A nanobody against a Corynebacterium DUF2218 protein

The target is a DUF2218 domain-containing protein from Corynebacterium, and the sequence used may be a single domain of it. The site lies mostly on beta strands rich in threonine and glutamate, with a few loop residues alongside. All structures and binding effects here are computed, not measured, and may be mistaken.

Target sequence: MTTESTAHVITDRPGRYGKQLTSHLGRRLQSSWDAEAEHGQITFGGEEFSGGLVGEVTLTAAEGTLLLELTTEEQHVEQIESVVGRHLVGFGKKDELNVSFERSNGTAGTSYTAADAPGPKPREER

Starting nanobody: QVQLVESGGGLVQPGRSLRLSCAASGYKISLYKLAWYRQAPGKQRELVASITPLSLAHYADSVKGRFTISRDNGKNTVYLQMNSLKPEDTAVYYCNVRALDYWGQGTQVTVSS

Predicted starting complex, target first:
């Protein structure tokens, strides 16, 4: 019931973005980043995802590329691609990052550009 | 630097079981996804199973319900339990860390009467 989804994000700063994504999403998800290996992971689960472990992404910086490897429950693959992809393109607007996922199940993966970045949250009046 | 060593292969009769091990040395792989691949003579290498750092598993359709992948991060090792073996499972089985492009040398599994 799981599928794999992979993206190779072209950038001169793959370690920077890998660390930034894991730090940002780590405020509400379990995550880790090993600065020497330039490798990390983010765990998707809990009530936002119907409880339990529903997905995991590993992030690996290589020369010129941030490799994203998602393993997810099939019903959550698009949602998790969106969370990862939209945040990365938001962080990388100046570098014009593109994130395109290729899935192991033969269905088309999603793609993200700067236009897909999350907007700033409105400031609530108190 | 990093070495992946597969073991546990052999010749067995159909319907029997084997357990493969992939021991890593030279690097701590606890935060990496690992996979088992297999390659039969004259065929392309195919994914059998993969397991994430927190043990979320993925299986090829041909092995679902018969094979179980697991990991022991304390021993830096990944396992493949292969039950109800069929002649079609005959292949060299390889352990792999895709993010590092590291491959083991492989272990032969032969399922024959």
């Amino acid at each position: 019931m799981t599928t794999e989804s992979t993206a190779h994000v072209i950038t001169d700063r793959p370690g920077r973005y890998g660390k930034q994504l894991t730090s940002h999403l780590g405020r509400r998800l379990q995550s880790s980043w090993d600065a020497e290996a330039e490798h990390g992971q983010i765990t998707f689960g809990g009530e936002e995802f119907s409880g339990g472990l529903v997905g995991e992404v590993t992030l690996t910086a290589a020369e010129g590329t941030l490799l994203l490897e998602l393993t997810t429950e099939e019903q959550h693959v698009e949602q998790i691609e969106s969370v990862v992809g939209r945040h990365l393109v938001g962080f990388g607007k100046k570098d014009e990052l593109n994130v395109s996922f290729e899935r192991s199940n033969g269905t088309a993966g999603t793609s993200y550009t700067a236009a897909d970045a999350p907007g700033p949250k409105p400031r609530e009046e108190r | 630097q990093v070495q992946l060593v597969e073991s546990g292969g052999g010749l067995v009769q159909p319907g029997r079981s084997l357990r493969l091990s992939c021991a890593a040395s030279g690097y701590k792989i606890s935060l990496y996804k690992l996979a088992w691949y297999r390659q039969a003579p004259g065929k392309q290498r195919e994914l059998v199973a993969s397991i994430t750092p927190l043990s979320l598993a993925h299986y090829a359709d041909s092995v679902k319900g018969r094979f179980t992948i697991s990991r022991d991060n304390g021993k830096n090792t990944v396992y493949l339990q292969m039950n109800s073996l069929k002649p079609e499972d005959t292949a060299v089985y390889y352990c792999n860390v895709r993010a590092l492009d590291y491959w083991g040398q492989g272990t032969q599994v032969t399922v024959s009467s």

Residues are numbered sequentially along each chain, not by an antibody scheme. Each mutant is made from and compared with the parent sequence, meaning the best nanobody so far.

Pro53Ala changes a CDR2 proline that rests against target Glu56 and Thr58. The modelled interface deteriorates sharply. The mutant cannot be placed on the target with confidence, so I can only infer that the ring supplies both packing and a useful restraint on the loop.

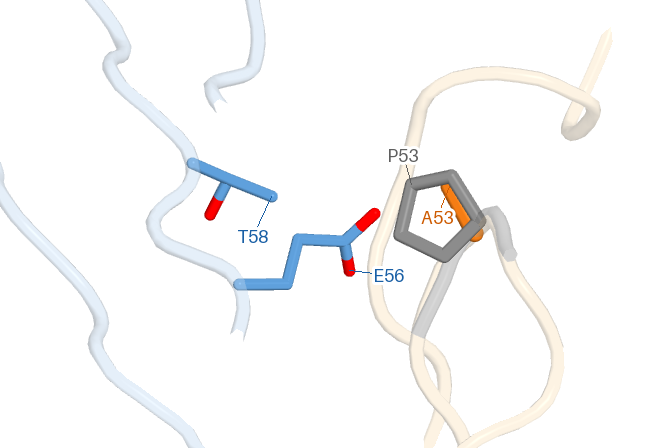
Pro53Ala beside target Glu56 and Thr58, with the old side chain gray, the new one orange and target residues blue. Dashes in these pictures mark polar contacts in a single prediction; the description keeps to bonds found in a majority of the models.

His58Tyr replaces a CDR2 histidine that hydrogen-bonds to the backbone and side chain of target Thr2 and lies along Thr2, Thr3 and Glu4. Computed binding goes up, and this becomes the parent sequence. The tyrosine leaves Thr2, stays against Thr3 and Glu4, and reaches target Ser104. The larger ring's reach seems to be worth more than the lost hydrogen bonds.

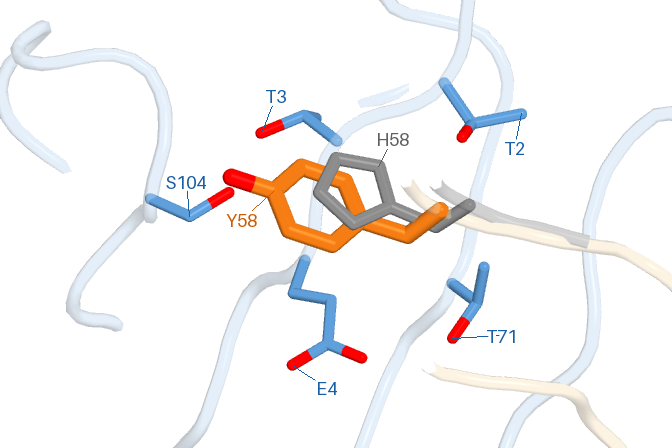
His58Tyr with target Thr2, Thr3, Glu4 and Ser104.

Ala99Ser adds a hydroxyl to a CDR3 alanine that touches target Thr60. This mutant is a poorer predicted binder. The serine hydrogen-bonds to Thr60, but binder Lys33 trades its salt bridge with target Glu69 for a hydrogen bond to target Thr71. A polar group here may unsettle the neighboring contacts.

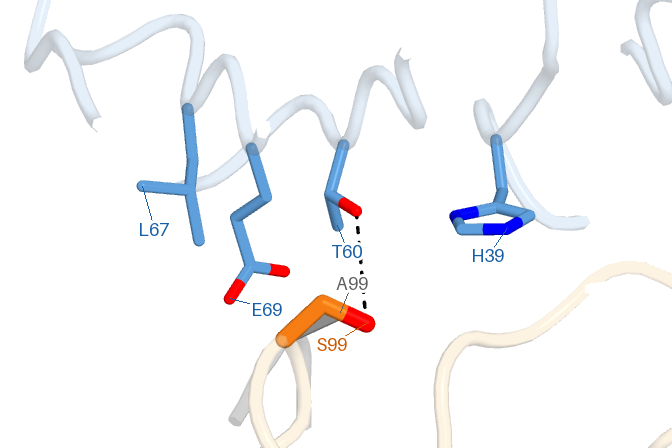
Ala99Ser with target His39, Thr60, Leu67 and Glu69.

Next door, Arg98Ser shortens an arginine that hydrogen-bonds to target Thr6 and lies across Leu67 and Glu69. Computed binding is essentially unchanged, and the arginine stays. Serine gives up those contacts and hydrogen-bonds to Glu69 instead, which may compensate.

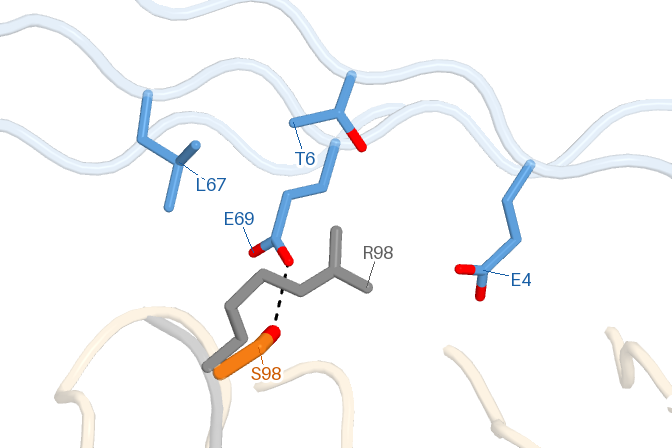
Arg98Ser with target Glu4, Thr6, Leu67 and Glu69.

In CDR1, Tyr32Phe takes the hydroxyl off a ring that leans on target His39. The mutant is inferior by the score. Phenylalanine still meets His39, so the contacts do not explain why the hydroxyl is preferred.

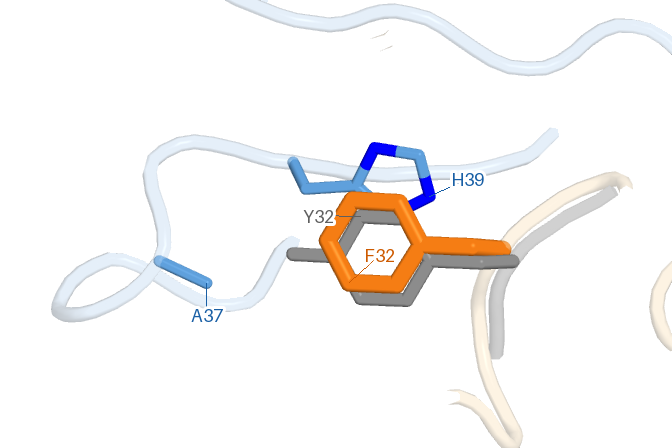
Tyr32Phe near target Ala37 and His39.

Thr52Ile alters a CDR2 threonine that hydrogen-bonds to target Glu56 and sits against both it and Thr71. The replacement is predicted to destabilize the complex severely, and no reliable binding arrangement emerges. Isoleucine probably pushes extra hydrocarbon against a carboxylate while depriving it of a hydrogen bond donor.

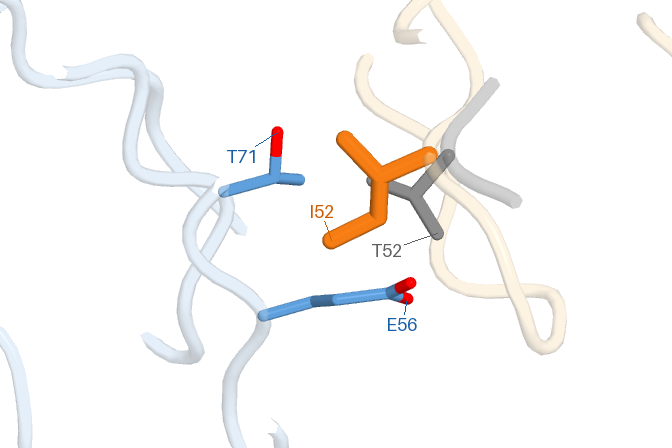
Thr52Ile, laid onto the earlier design's pose, with target Glu56 and Thr71.

Tyr58Asp puts a short acid in place of the ring covering target Thr3, Glu4 and Ser104. Computed binding goes down steeply. The mutant's placement is too uncertain for reading contacts, but lost packing and repulsion from Glu4 are plausible causes.

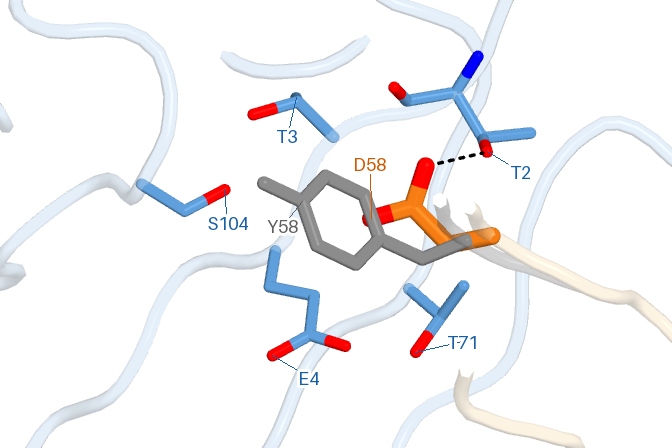
Tyr58Asp with target Thr2, Thr3, Glu4 and Ser104.

Leu31Arg changes a CDR1 residue whose only contact is a backbone hydrogen bond to target His39. The modelled interface improves, and the replacement joins Tyr58 in the parent sequence. Arginine keeps the backbone bond and adds a salt bridge to target Asp34, apparently putting an idle side chain position to use.

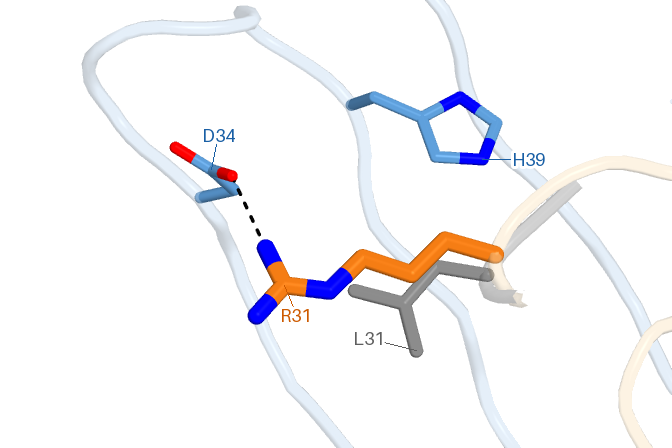
Leu31Arg beside target Asp34 and His39.

Ala99Asn brings an amide to the spot where alanine meets target Thr60. The result is a much poorer predicted binder. Asparagine hydrogen-bonds to target Thr60 and Glu69, while binder Lys33 and Arg98 both lose their packing against Glu69. As with serine, the new bonds seem to come at the expense of a better arrangement around that glutamate.

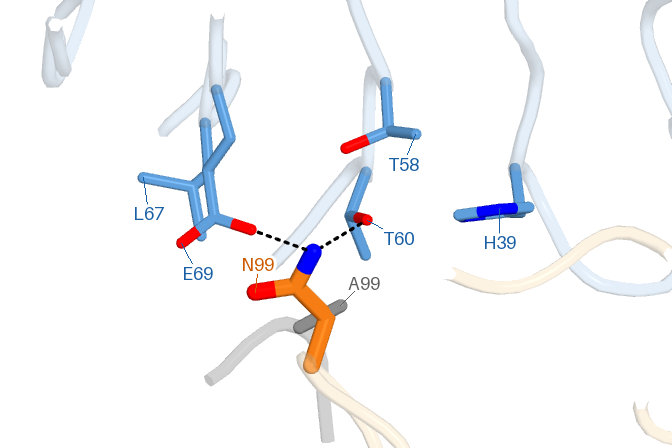
Ala99Asn with target Thr58, Thr60, Leu67 and Glu69.

Arg31Phe swaps the arginine paired with target Asp34 for an aromatic ring. Computed binding goes down. The backbone bond to target His39 survives, leaving the missing salt bridge as the likely cause.

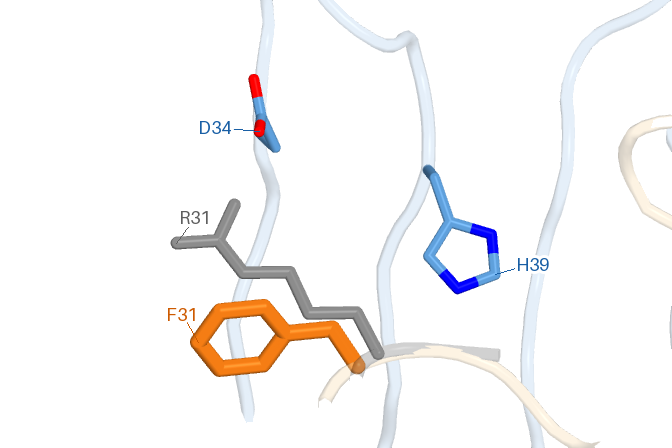
Arg31Phe beside target Asp34 and His39.

Arg31Tyr replaces the same partner of target Asp34 with a ring that carries a hydroxyl. By the score, it is inferior to the parent sequence. Again only the backbone bond to target His39 remains, which suggests that charge matters more here than bulk.

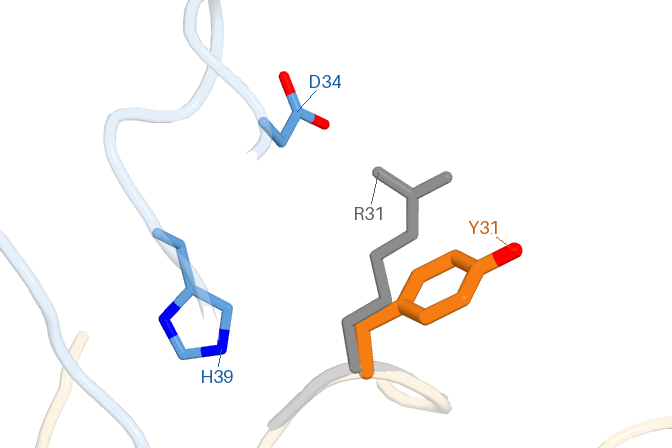
Arg31Tyr beside target Asp34 and His39.

Ser50Arg introduces a long, positive side chain where a CDR2 serine hydrogen-bonds to target Glu4. The modelled interface deteriorates. Arginine lies against Glu4 and forms a salt bridge with it, but binder Lys33 loses its own bridge to Glu4 and picks up contacts with target Thr58 and the Glu69 backbone. The newcomer appears merely to displace an existing partner.

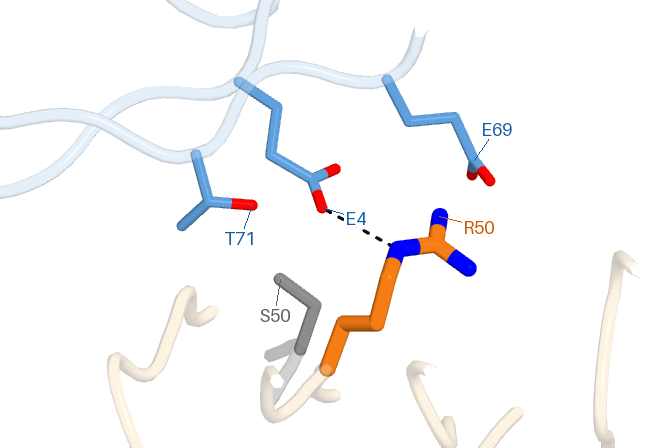
Ser50Arg with target Glu4, Glu69 and Thr71.

Leu34Met changes a CDR1 residue that has no persistent contact with the target. It is predicted to stabilize the complex and is carried into the parent sequence. Methionine makes no lasting contact either, so the interface offers no direct explanation. This position usually faces the nanobody core, and the replacement may adjust how the loop is supported.

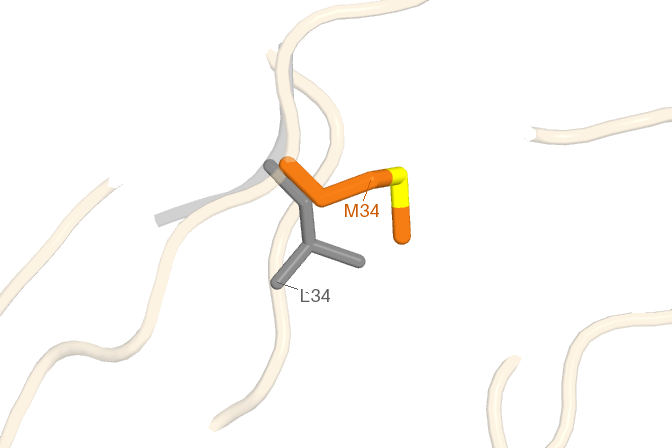
Leu34Met, with no target residue close enough to be drawn.

Ser50His puts a ring in place of the serine bonded to target Glu4. This mutant is far inferior by the score. Histidine hydrogen-bonds to target Glu4 and Thr71, and binder Arg98 gains a salt bridge to Glu4, yet binder Lys33 and Leu47 no longer pack against that glutamate. Taken with the arginine result, this suggests there is little room at position 50.

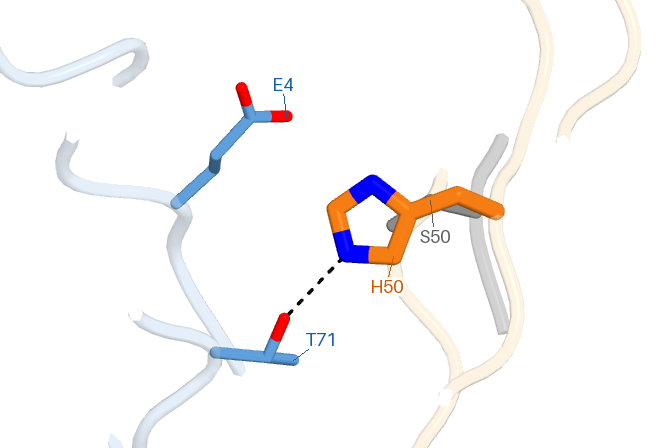
Ser50His with target Glu4 and Thr71.

Tyr58Ser trims a tyrosine that, in the current parent sequence, covers target Thr3, Glu4 and Ser104 and also hydrogen-bonds to Ser104. The mutant is a poorer predicted binder. Serine touches only Glu4, and binder Lys33 loses its packing there. A hydroxyl without the ring presumably cannot span the patch.

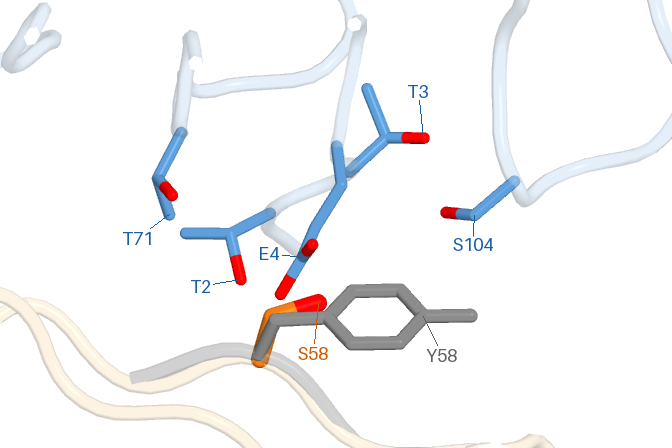
Tyr58Ser with target Thr2, Thr3, Glu4 and Ser104.

Tyr58Asn sets an amide where the same ring meets target Thr3, Glu4 and Ser104. It is predicted to destabilize the complex. Much like the original histidine, asparagine hydrogen-bonds to target Thr2 and runs along Thr2 to Glu4 without reaching Ser104. Binder Lys33 and Leu47 also lose their packing on Glu4, so the tyrosine may help organize this corner.

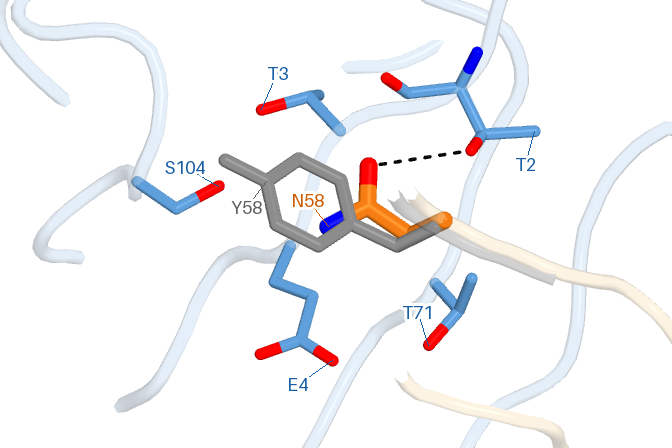
Tyr58Asn with target Thr2, Thr3, Glu4 and Ser104.

Lys33Asn neutralizes the CDR1 lysine that lies against target Glu4 and Glu69 and forms salt bridges with both. Computed binding holds about level, and the lysine is retained. Asparagine hydrogen-bonds to target Thr58 and still touches Glu69. Binder Leu54 gains contact with target Leu53, binder Leu47 leaves Glu4, and binder Arg98 now bridges both glutamates, which probably covers for the missing charge.

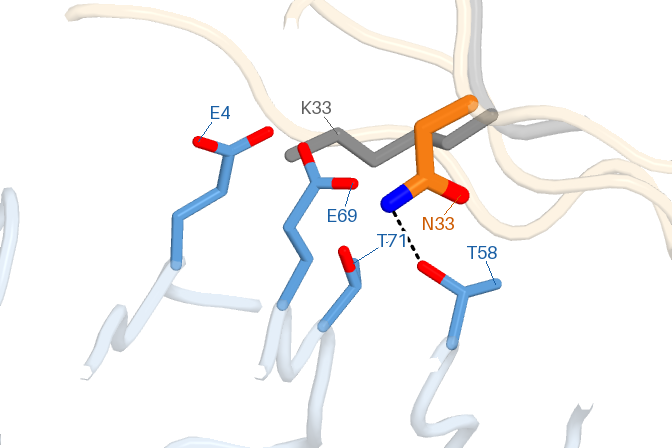
Lys33Asn with target Glu4, Thr58, Glu69 and Thr71.

The best design overall is Leu31Arg + Leu34Met + His58Tyr. It is a far better predicted binder than the starting nanobody, and its interface is modelled with confidence.

Final nanobody: QVQLVESGGGLVQPGRSLRLSCAASGYKISRYKMAWYRQAPGKQRELVASITPLSLAYYADSVKGRFTISRDNGKNTVYLQMNSLKPEDTAVYYCNVRALDYWGQGTQVTVSS

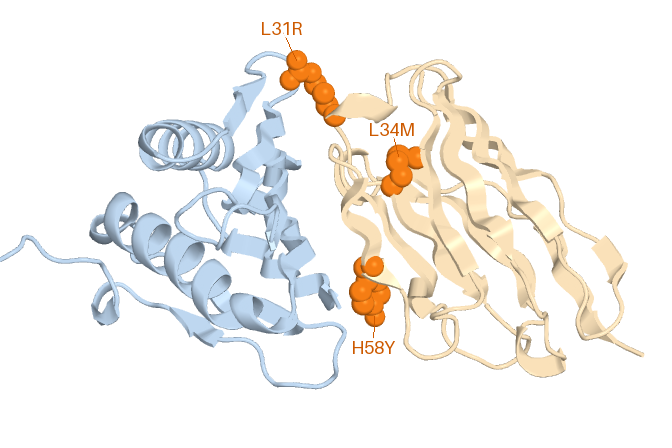
The whole final complex, with the target pale blue, the binder pale orange and the side chains of Leu31Arg + Leu34Met + His58Tyr as orange spheres.

Against this target, the predictions favor a closely fitted CDR2. They prefer threonine at binder position 52, bonded to target Glu56, proline at 53, and a tyrosine at 58 that spans target Thr3, Glu4 and Ser104. Binder Leu54, Leu56 and Ala57 add packing and backbone hydrogen bonds, though no mutant tests them. Small residues are favored at two spots: serine at 50, facing target Glu4, and alanine at 99, facing target Thr60.

In CDR1 the predictions favor tyrosine at 32, methionine at 34 and arginine at 31, although the arginine's salt bridge to target Asp34 is not seen in the final model and should not be assumed permanent. Binder Lys33 and Arg98 each tolerate the one neutral replacement tried, perhaps because the other remains near the target's glutamates.

The predictions argue against a hydrophobic side chain at 52, a short or especially an acidic one at 58, aromatics at 31, and larger side chains at 50 or 99. At those two positions every replacement makes a new hydrogen bond or salt bridge yet lowers computed binding, so weigh any new contact against what its neighbors lose.